The binder covers a mixed surface on its target, a nuclear transport factor 2 family protein from Alphaproteobacteria: a helix rich in small side chains, a neighbouring patch of methionine, leucine and phenylalanine, and scattered aspartates. The binder is a 68-residue miniprotein that faces this surface with three strands.

Target sequence: MRAEEYEARLRDAMLRGAVTELDELLSDDLIFTNQDGMRLSKSDDLAAHASGMLKIHTLDNCGAPEFRHLADATVVRIETEVTGSFDGQPFSGFFAYTRIWHREDERWKIIAGHCSPVTSGR

Starting binder: RRRLEVAIRRVEVRGREHYVAVARIVDEDDGEPTIHLFVQPADSGLSEAEVRERHAELVERAERRRRR

The predicted pose of the binder on its target:
């Protein structure tokens, strides 16, 4: 699996709010835990983007991503500086993501993810 | 002192309606507003008004724990 290419497609889709591309990159069995500990399904995640409430303006990787390659999965850990808006109100923050890409029907899809805020203190 | 603002929209994705809510808390003691995202299916039995009220309660509870 070319994890860097899939991660780049995900980043581009998030920046564009491209629900159709996100639909292709997310498994129907997605389990995602957001920064508030809320469990989101695939349709929940797509809804956040499709509603226009969440707009992502920048996604800047903080250092190199980490990969762990398994037989039918790849685990990715990455830290990202995010800027965007919620309902037109600007926000910015630092987040650590863990994502699991899983092989499905000759494609790779995110089946699990977790987002944690990174404290600004050291 | 603090202001709680909740915005909510309804959107359909993949044949299922969802409420997407954003709560924003502006606190003069904290230079950055606190933002919470809440998404739930619209077929949960709650009206938009009930979703808004529930989200506001959850956010206020979380903020009380923070002030501790």
């Amino acid at each position: 699996m070319r994890a860097e290419e899939y991660e780049a497609r995900l980043r581009d889709a998030m920046l564009r709010g491209a629900v159709t591309e996100l639909d292709e990159l997310l498994s129907d069995d997605l389990i995602f835990t957001n920064q508030d500990g809320m469990r989101l399904s695939k349709s929940d995640d797509l809804a956040a983007h499709a509603s226009g409430m969440l707009k992502i303006h920048t996604l800047d990787n903080c250092g190199a991503p980490e990969f762990r390659h398994l037989a039918d999965a790849t685990v990715v850990r990455i830290e990202t500086e995010v800027t965007g808006s919620f309902d037109g109100q600007p926000f910015s923050g630092f987040f650590a993501y863990t994502r699991i890409w899983h092989r499905e029907d000759e494609r790779w899809k995110i089946i699990a993810g977790h987002c944690s805020p990174v404290t600004s203190g050291r | 002192r603090r202001r709680l603002e909740v915005a909510i929209r309804r959107v359909e994705v993949r044949g299922r309606e969802h409420y997407v809510a954003v709560a924003r808390i502006v606190d003069e003691d904290d230079g950055e507003p606190t933002i919470h995202l809440f998404v739930q299916p619209a077929d949960s039995g709650l009206s938009e008004a009930e979703v808004r009220e529930r989200h506001a309660e959850l956010v206020e509870r979380a903020e009380r724990r923070r002030r501790r």

Every structure and binding outcome here is computed, and none is measured. Each round edits the parent, the best design so far, which stays in place unless a new one is named. Edited residues always belong to the binder, and the residues they touch belong to the target.

## Round 1

Valine in place of Pro33 is predicted to improve binding greatly. The proline, on the third strand, made no steady contact, whereas valine rests against the target's Phe91. Its branched, nonpolar side chain suits both a strand and an aromatic partner, which may explain the gain. This design becomes the parent.

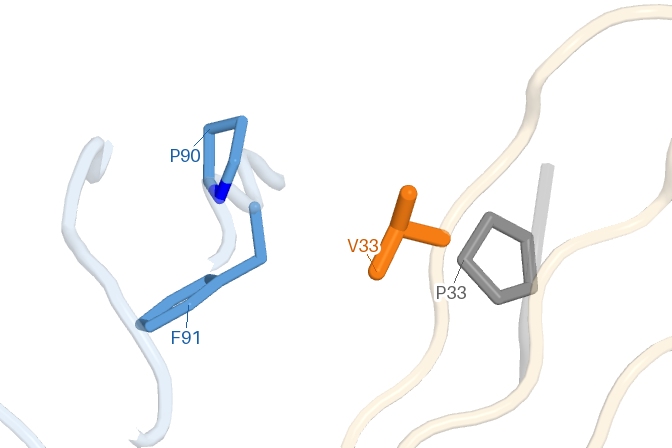
Valine in place of Pro33, near the target's Pro90 and Phe91, with the old side chain gray, the new one orange and target residues blue. The close-ups each come from a single predicted structure, whose polar contacts are dashed; the text follows the consensus of the predictions, so the two can differ.

## Round 2

With lysine in place of Arg14, tyrosine in place of Val20, and methionines in place of Ala21 and Arg24, the design is predicted to bind far worse. No reliable pose emerges. Val20, on the second strand, sat against the target's Ala47, Ala48, Ser51 and Met53, where tyrosine may be too bulky, though any of the edits could be responsible.

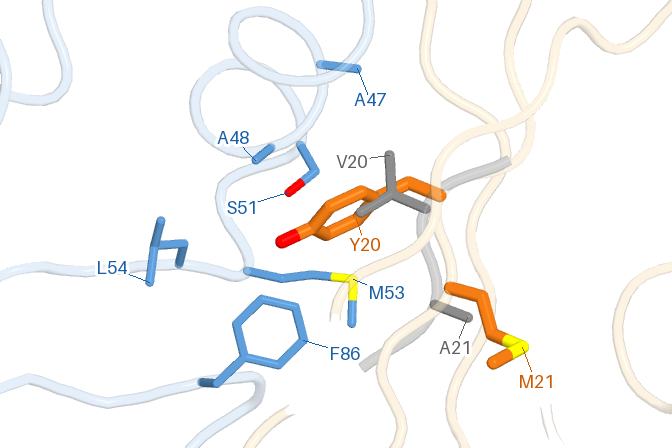
Tyrosine at 20 and methionine at 21, with the target's Ala47, Ala48, Ser51 and Met53.

## Round 3

Lysines in place of Arg9 and Arg24, proline in place of Ile35 and leucine in place of Ala62 together increase predicted affinity. Lys9 keeps a hydrogen bond to the target's Ser51 backbone but gives up the salt bridge to Asp87. Lys24 takes over that bridge and also bonds to Asp87's backbone. Position 35 trades the target's Leu54 and Phe91 for Phe86 and Gln89, while Leu62, on the binder's helix, reaches Asp36. The credit cannot be divided, and all four edits enter the new parent.

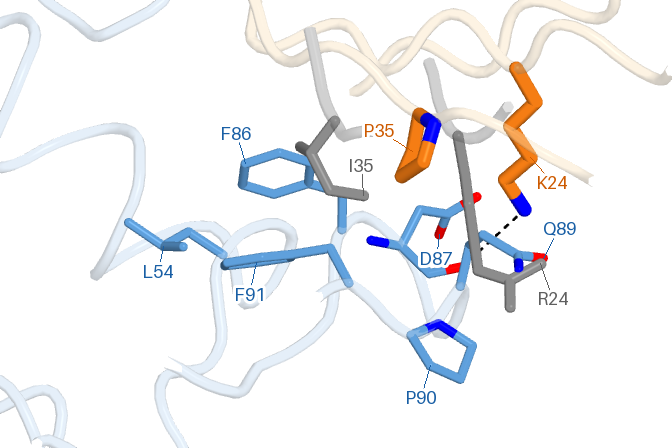
Proline at 35 and lysine at 24, with the target's Phe86, Asp87, Gln89 and Phe91.

## Round 4

Glutamine in place of Val11, with histidine in place of Val39, comes out far behind in the prediction, without a dependable pose. Val11 lay against the target's Ala47, Ala50 and Ser51, and Val39 against Asp44. Larger, more polar side chains may fit poorly so close to this helix.

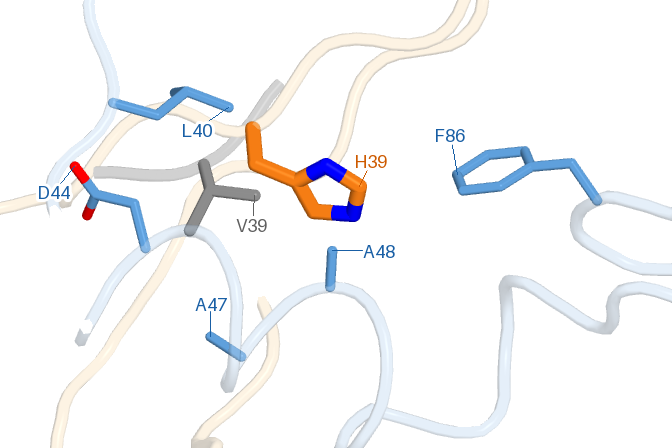
Histidine in place of Val39, near the target's Leu40, Asp44 and Ala48.

## Round 5

Aspartate in place of Val13 and lysine in place of Val39 make the design much less likely to bind, by the model. Its placement is uncertain. Val13 covered the target's Leu46 and Ala47, where a carboxylate would probably lose water without gaining a partner, but the lysine may also contribute.

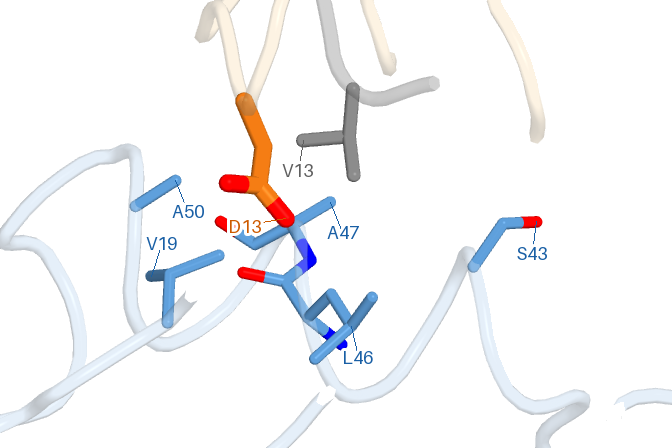
Aspartate in place of Val13, laid onto the parent's pose near the target's Leu46 and Ala47.

## Round 6

Serine in place of Val20, leucines in place of Ala21 and Gln40, and tryptophan in place of Leu62 sharply decrease predicted affinity. The model cannot settle on a pose. Serine offers less nonpolar surface to the target's Ala47, Ala48 and Met53, and tryptophan could crowd Asp36. Positions 21 and 40 had only grazed the target.

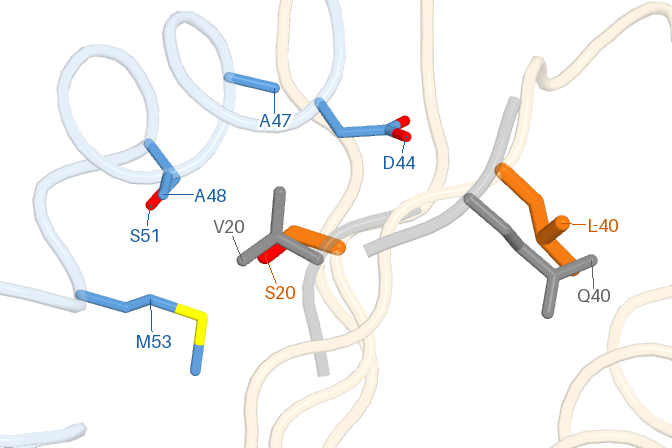
Serine at 20 and leucine at 40, with the target's Asp44, Ala47, Ala48 and Met53.

## Round 7

Tyrosine in place of Pro35 is predicted to impair binding. The ring keeps the target's Phe86 and Gln89 and adds Phe91, but the binder's Lys24 loses its salt bridge and hydrogen bond to Asp87. The extra packing apparently does not repay what is disturbed next door.

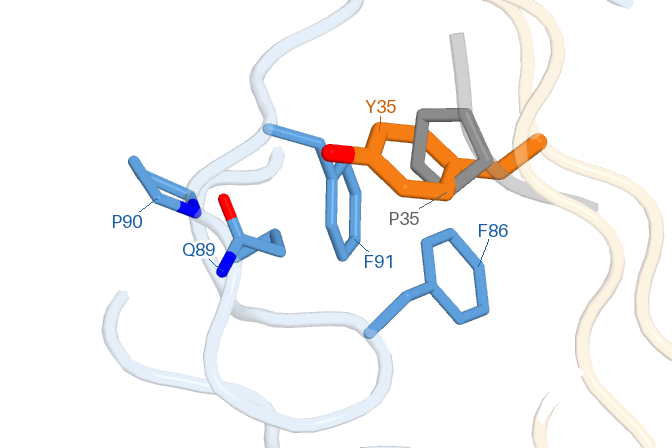
Tyrosine in place of Pro35, with the target's Phe86, Gln89 and Phe91.

## Round 8

Asparagine in place of Ala7 and methionine in place of Arg14 leave predicted binding about the same. Asn7 gains a hydrogen bond to the target's Asp87. Met14, in a loop, gives up salt bridges to Asp23 and Asp28 but still lies against Lys42 and Leu46. Those bridges may be worth little because arginine also sits near the like charge of Lys42, or the edits may offset each other.

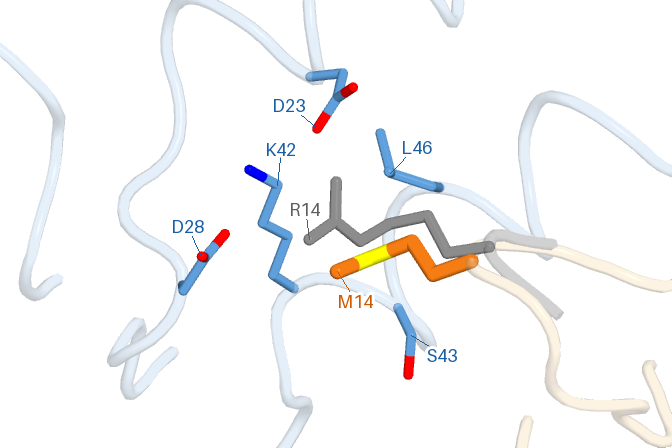
Methionine in place of Arg14, with the target's Asp23, Asp28, Lys42 and Leu46.

## Round 9

With lysine in place of Val39 and tryptophan in place of Leu58, predicted affinity falls steeply. No trustworthy pose remains. Lysine might be expected to pair with the target's Asp44, yet both designs carrying it fare badly, perhaps for lack of room. Tryptophan could equally disrupt the contact Leu58 made with the target's Met38.

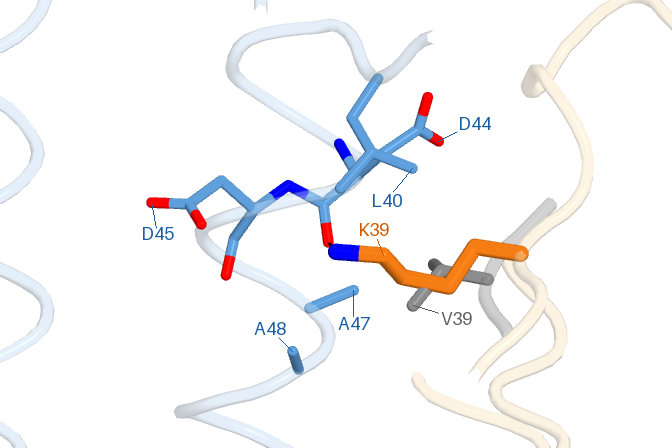
Lysine in place of Val39, near the target's Leu40, Asp44 and Asp45.

## Round 10

Valine in place of Ile8, serine in place of His18, threonine in place of Val33 and methionine in place of His36 put the design behind in the prediction. Ser18 loses histidine's hydrogen bond to the target's Ser43, Thr33 leaves Gln89, and Met36 touches the target's Asp36 without bonding to it. Position 8 stays marginal. New polar contacts elsewhere do not seem to compensate.

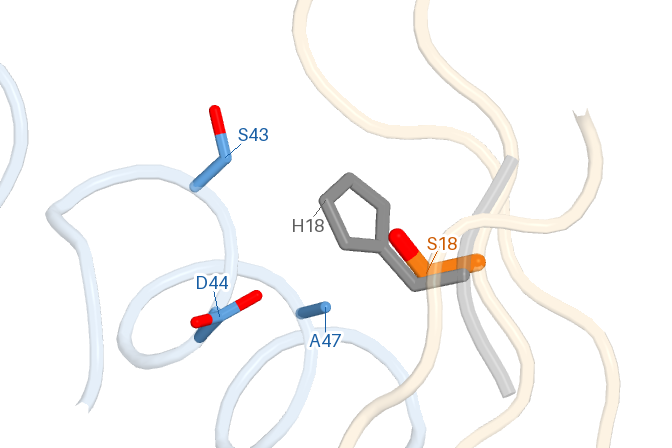
Serine in place of His18, with the target's Ser43, Asp44 and Ala47.

## Round 11

Leucine in place of Val11 makes no real difference to predicted binding. It keeps the target's Ala50 and Ser51 while losing Ala47, so this first-strand site seems to tolerate a somewhat longer aliphatic side chain.

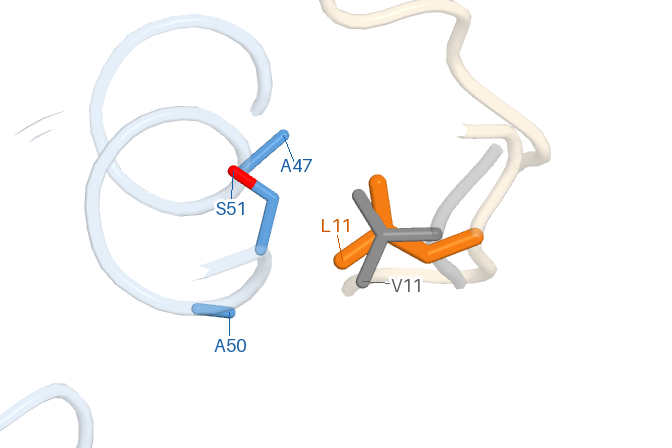
Leucine in place of Val11, with the target's Ala47, Ala50 and Ser51.

## Round 12

Lysine in place of Ile8, histidine in place of Arg14, leucine in place of Val20 and arginine in place of Leu62 are predicted to impair binding severely. Leu20 loses the target's Met53, His14 has only a hydrogen bond to Asp23, and Lys8 makes no lasting contact. Arg62 gains a salt bridge to Asp36, evidently too little to rescue the set.

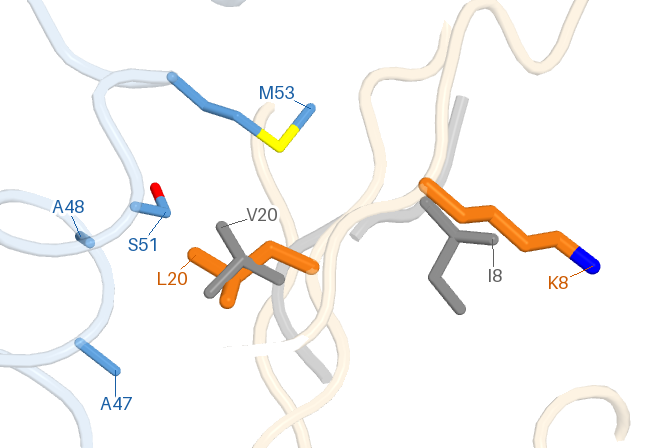
Leucine at 20 and lysine at 8, with the target's Ala47, Ala48, Ser51 and Met53.

## Round 13

Leucine in place of Val13, phenylalanines in place of Leu37 and Leu58, and arginine in place of Leu62 yield a design predicted to bind much worse. Each edited position keeps its partners, so those contacts do not explain the drop. The added bulk may shift the binder, since its Val11 loses the target's Ala50 and its Arg14 lifts off Lys42 and Leu46.

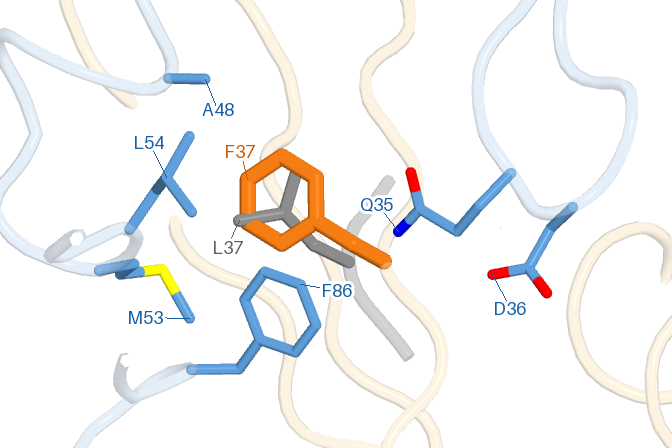
Phenylalanine in place of Leu37, with the target's Ala48, Met53, Leu54 and Phe86.

## Round 14

Alanine in place of Val22 decreases predicted affinity. Valine spanned the target's Met53, Phe86 and Asp87, while alanine reaches only Phe86. The binder's Lys24 also loses its hold on Asp87, and Leu37 leaves Met53, suggesting that this valine supports its neighbours as well as filling space.

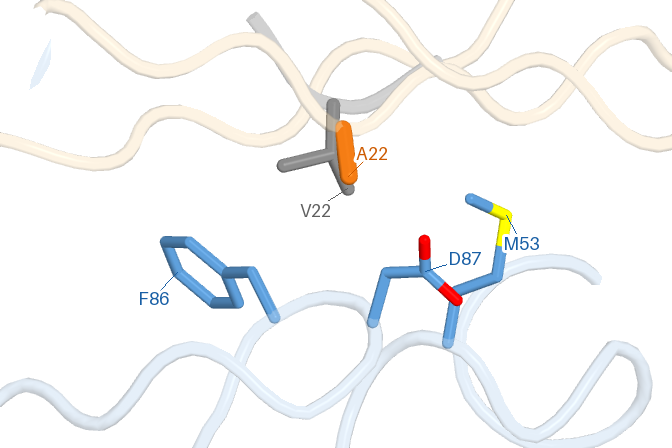
Alanine in place of Val22, with the target's Met53, Phe86 and Asp87.

## Round 15

With tyrosine in place of His36 and glutamate in place of Ser44, the design comes out ahead in the prediction. Tyrosine lies against the target's Asp36, where histidine made a hydrogen bond. The binder's loop position 44 has no regular contact before or after. The broader ring may help, but the contacts do not settle the cause. Both edits carry into the new parent.

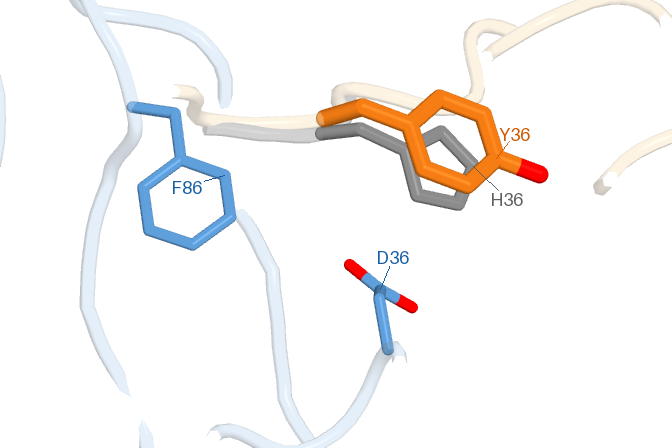
Tyrosine in place of His36, with the target's Asp36 and Phe86.

## Round 16

Tyrosine in place of Lys9 and glutamate in place of Lys24 make binding far less likely, by the model, which finds no convincing pose. Glutamate puts a negative charge where lysine paired with the target's Asp87, so repulsion is a plausible cause. Tyrosine may also forfeit the hydrogen bond to Ser51's backbone.

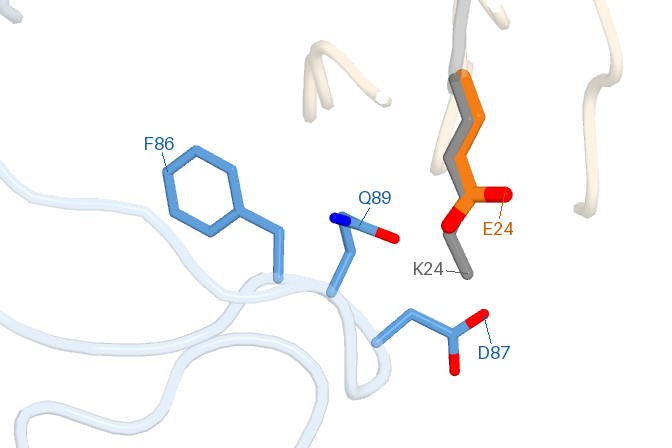
Glutamate in place of Lys24, laid onto the parent's pose near the target's Phe86, Asp87 and Gln89.

## Round 17

Arginines in place of Lys9 and Lys24, isoleucine in place of Pro35 and histidine in place of Tyr36 greatly decrease predicted affinity. All restore starting residues. The salt bridge to the target's Asp87 returns to position 9, position 24 keeps only Gln89, and the binder's Leu37 loses Met53. Because Leu62 and Glu44 remain in the binder, they seem insufficient to account for the earlier gains.

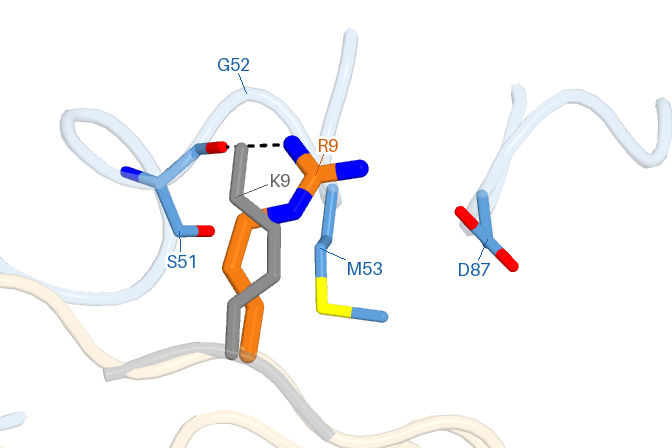
Arginine in place of Lys9, with the target's Ser51, Met53 and Asp87.

## Round 18

Tyrosine in place of Leu37 and isoleucine in place of Val39 are predicted to weaken binding considerably. Ile39 adds the target's Leu40 and Ala48, but Tyr37 loses Met53 and Leu54, keeping only Phe86. As with phenylalanine, a ring may fit here less well than leucine, though neither was tried alone.

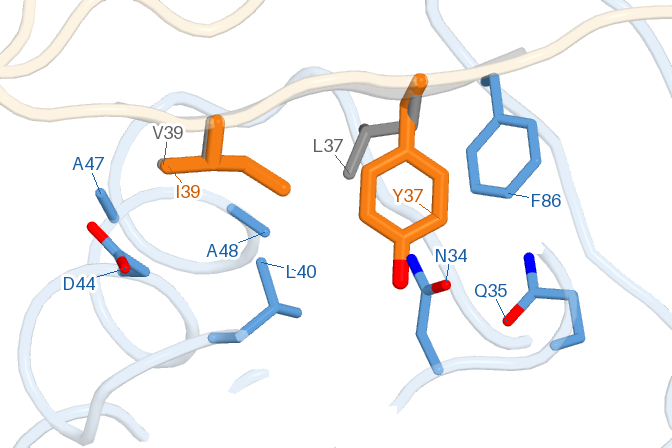
Tyrosine at 37 and isoleucine at 39, with the target's Leu40, Asp44, Ala48 and Phe86.

## Round 19

Serine in place of Ala7 leaves predicted affinity essentially unchanged. Alanine only brushed the target's Met53 and Asp87, while serine hydrogen-bonds to Asp87. Like asparagine's earlier, this bond may merely replace one to water.

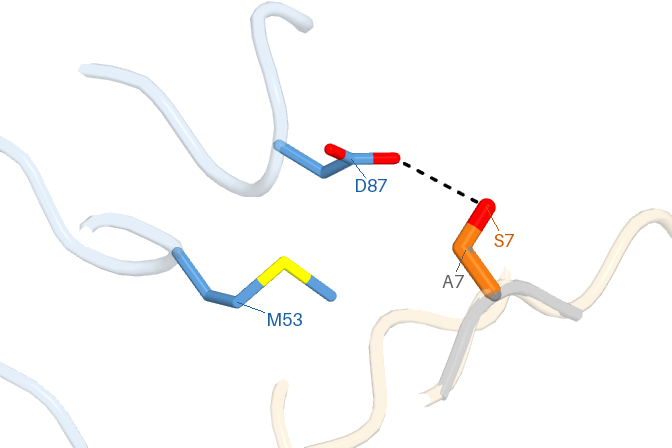
Serine in place of Ala7, with the target's Met53 and Asp87.

## What the predictions favor

The best design comes from round 15. It carries Lys9, Lys24, Val33, Pro35, Tyr36, Glu44 and Leu62, has a confidently modelled interface, and is predicted to bind far better than the start.

Final binder: RRRLEVAIKRVEVRGREHYVAVAKIVDEDDGEVTPYLFVQPADEGLSEAEVRERHAELVERLERRRRR

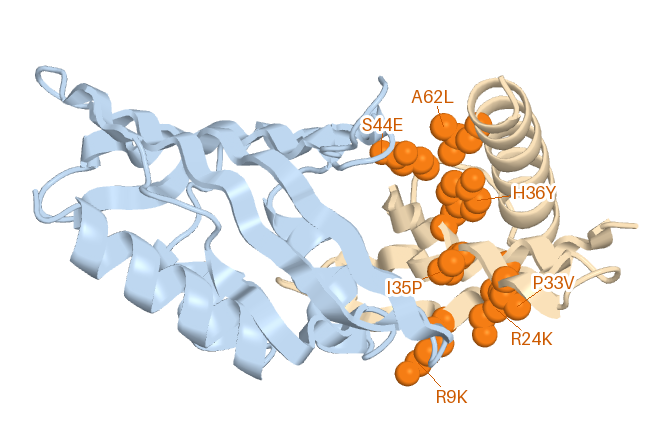
The final complex, with the target pale blue, the binder pale orange and side chains that differ from the start as orange spheres.

The predictions favor compact aliphatic side chains against the target's helix, at binder positions 11, 13, 20 and 39, with His18 bonding to the target's Ser43. The Met53, Leu54 and Phe86 patch is best served by the binder's Val22 and Leu37. Single edits support valine at 33 and 22, and proline over tyrosine at 35. The other preferences rest mostly on grouped edits.

Among polar contacts, the favored designs pair Lys24 with the target's Asp87 and Lys9 with its Ser51 backbone. The binder's Tyr36 and Leu62 cover the target's Asp36, and its Phe38 and Leu58 cover Met38.

The predictions argue against charge or much added bulk at the valines facing the helix, rings at 37 or 58, a smaller residue at 22 and an acid at 24. Extra hydrogen bonds at the rim bring no evident predicted gain, so close-fitting nonpolar contacts and the lysine at the target's Asp87 are the features to preserve.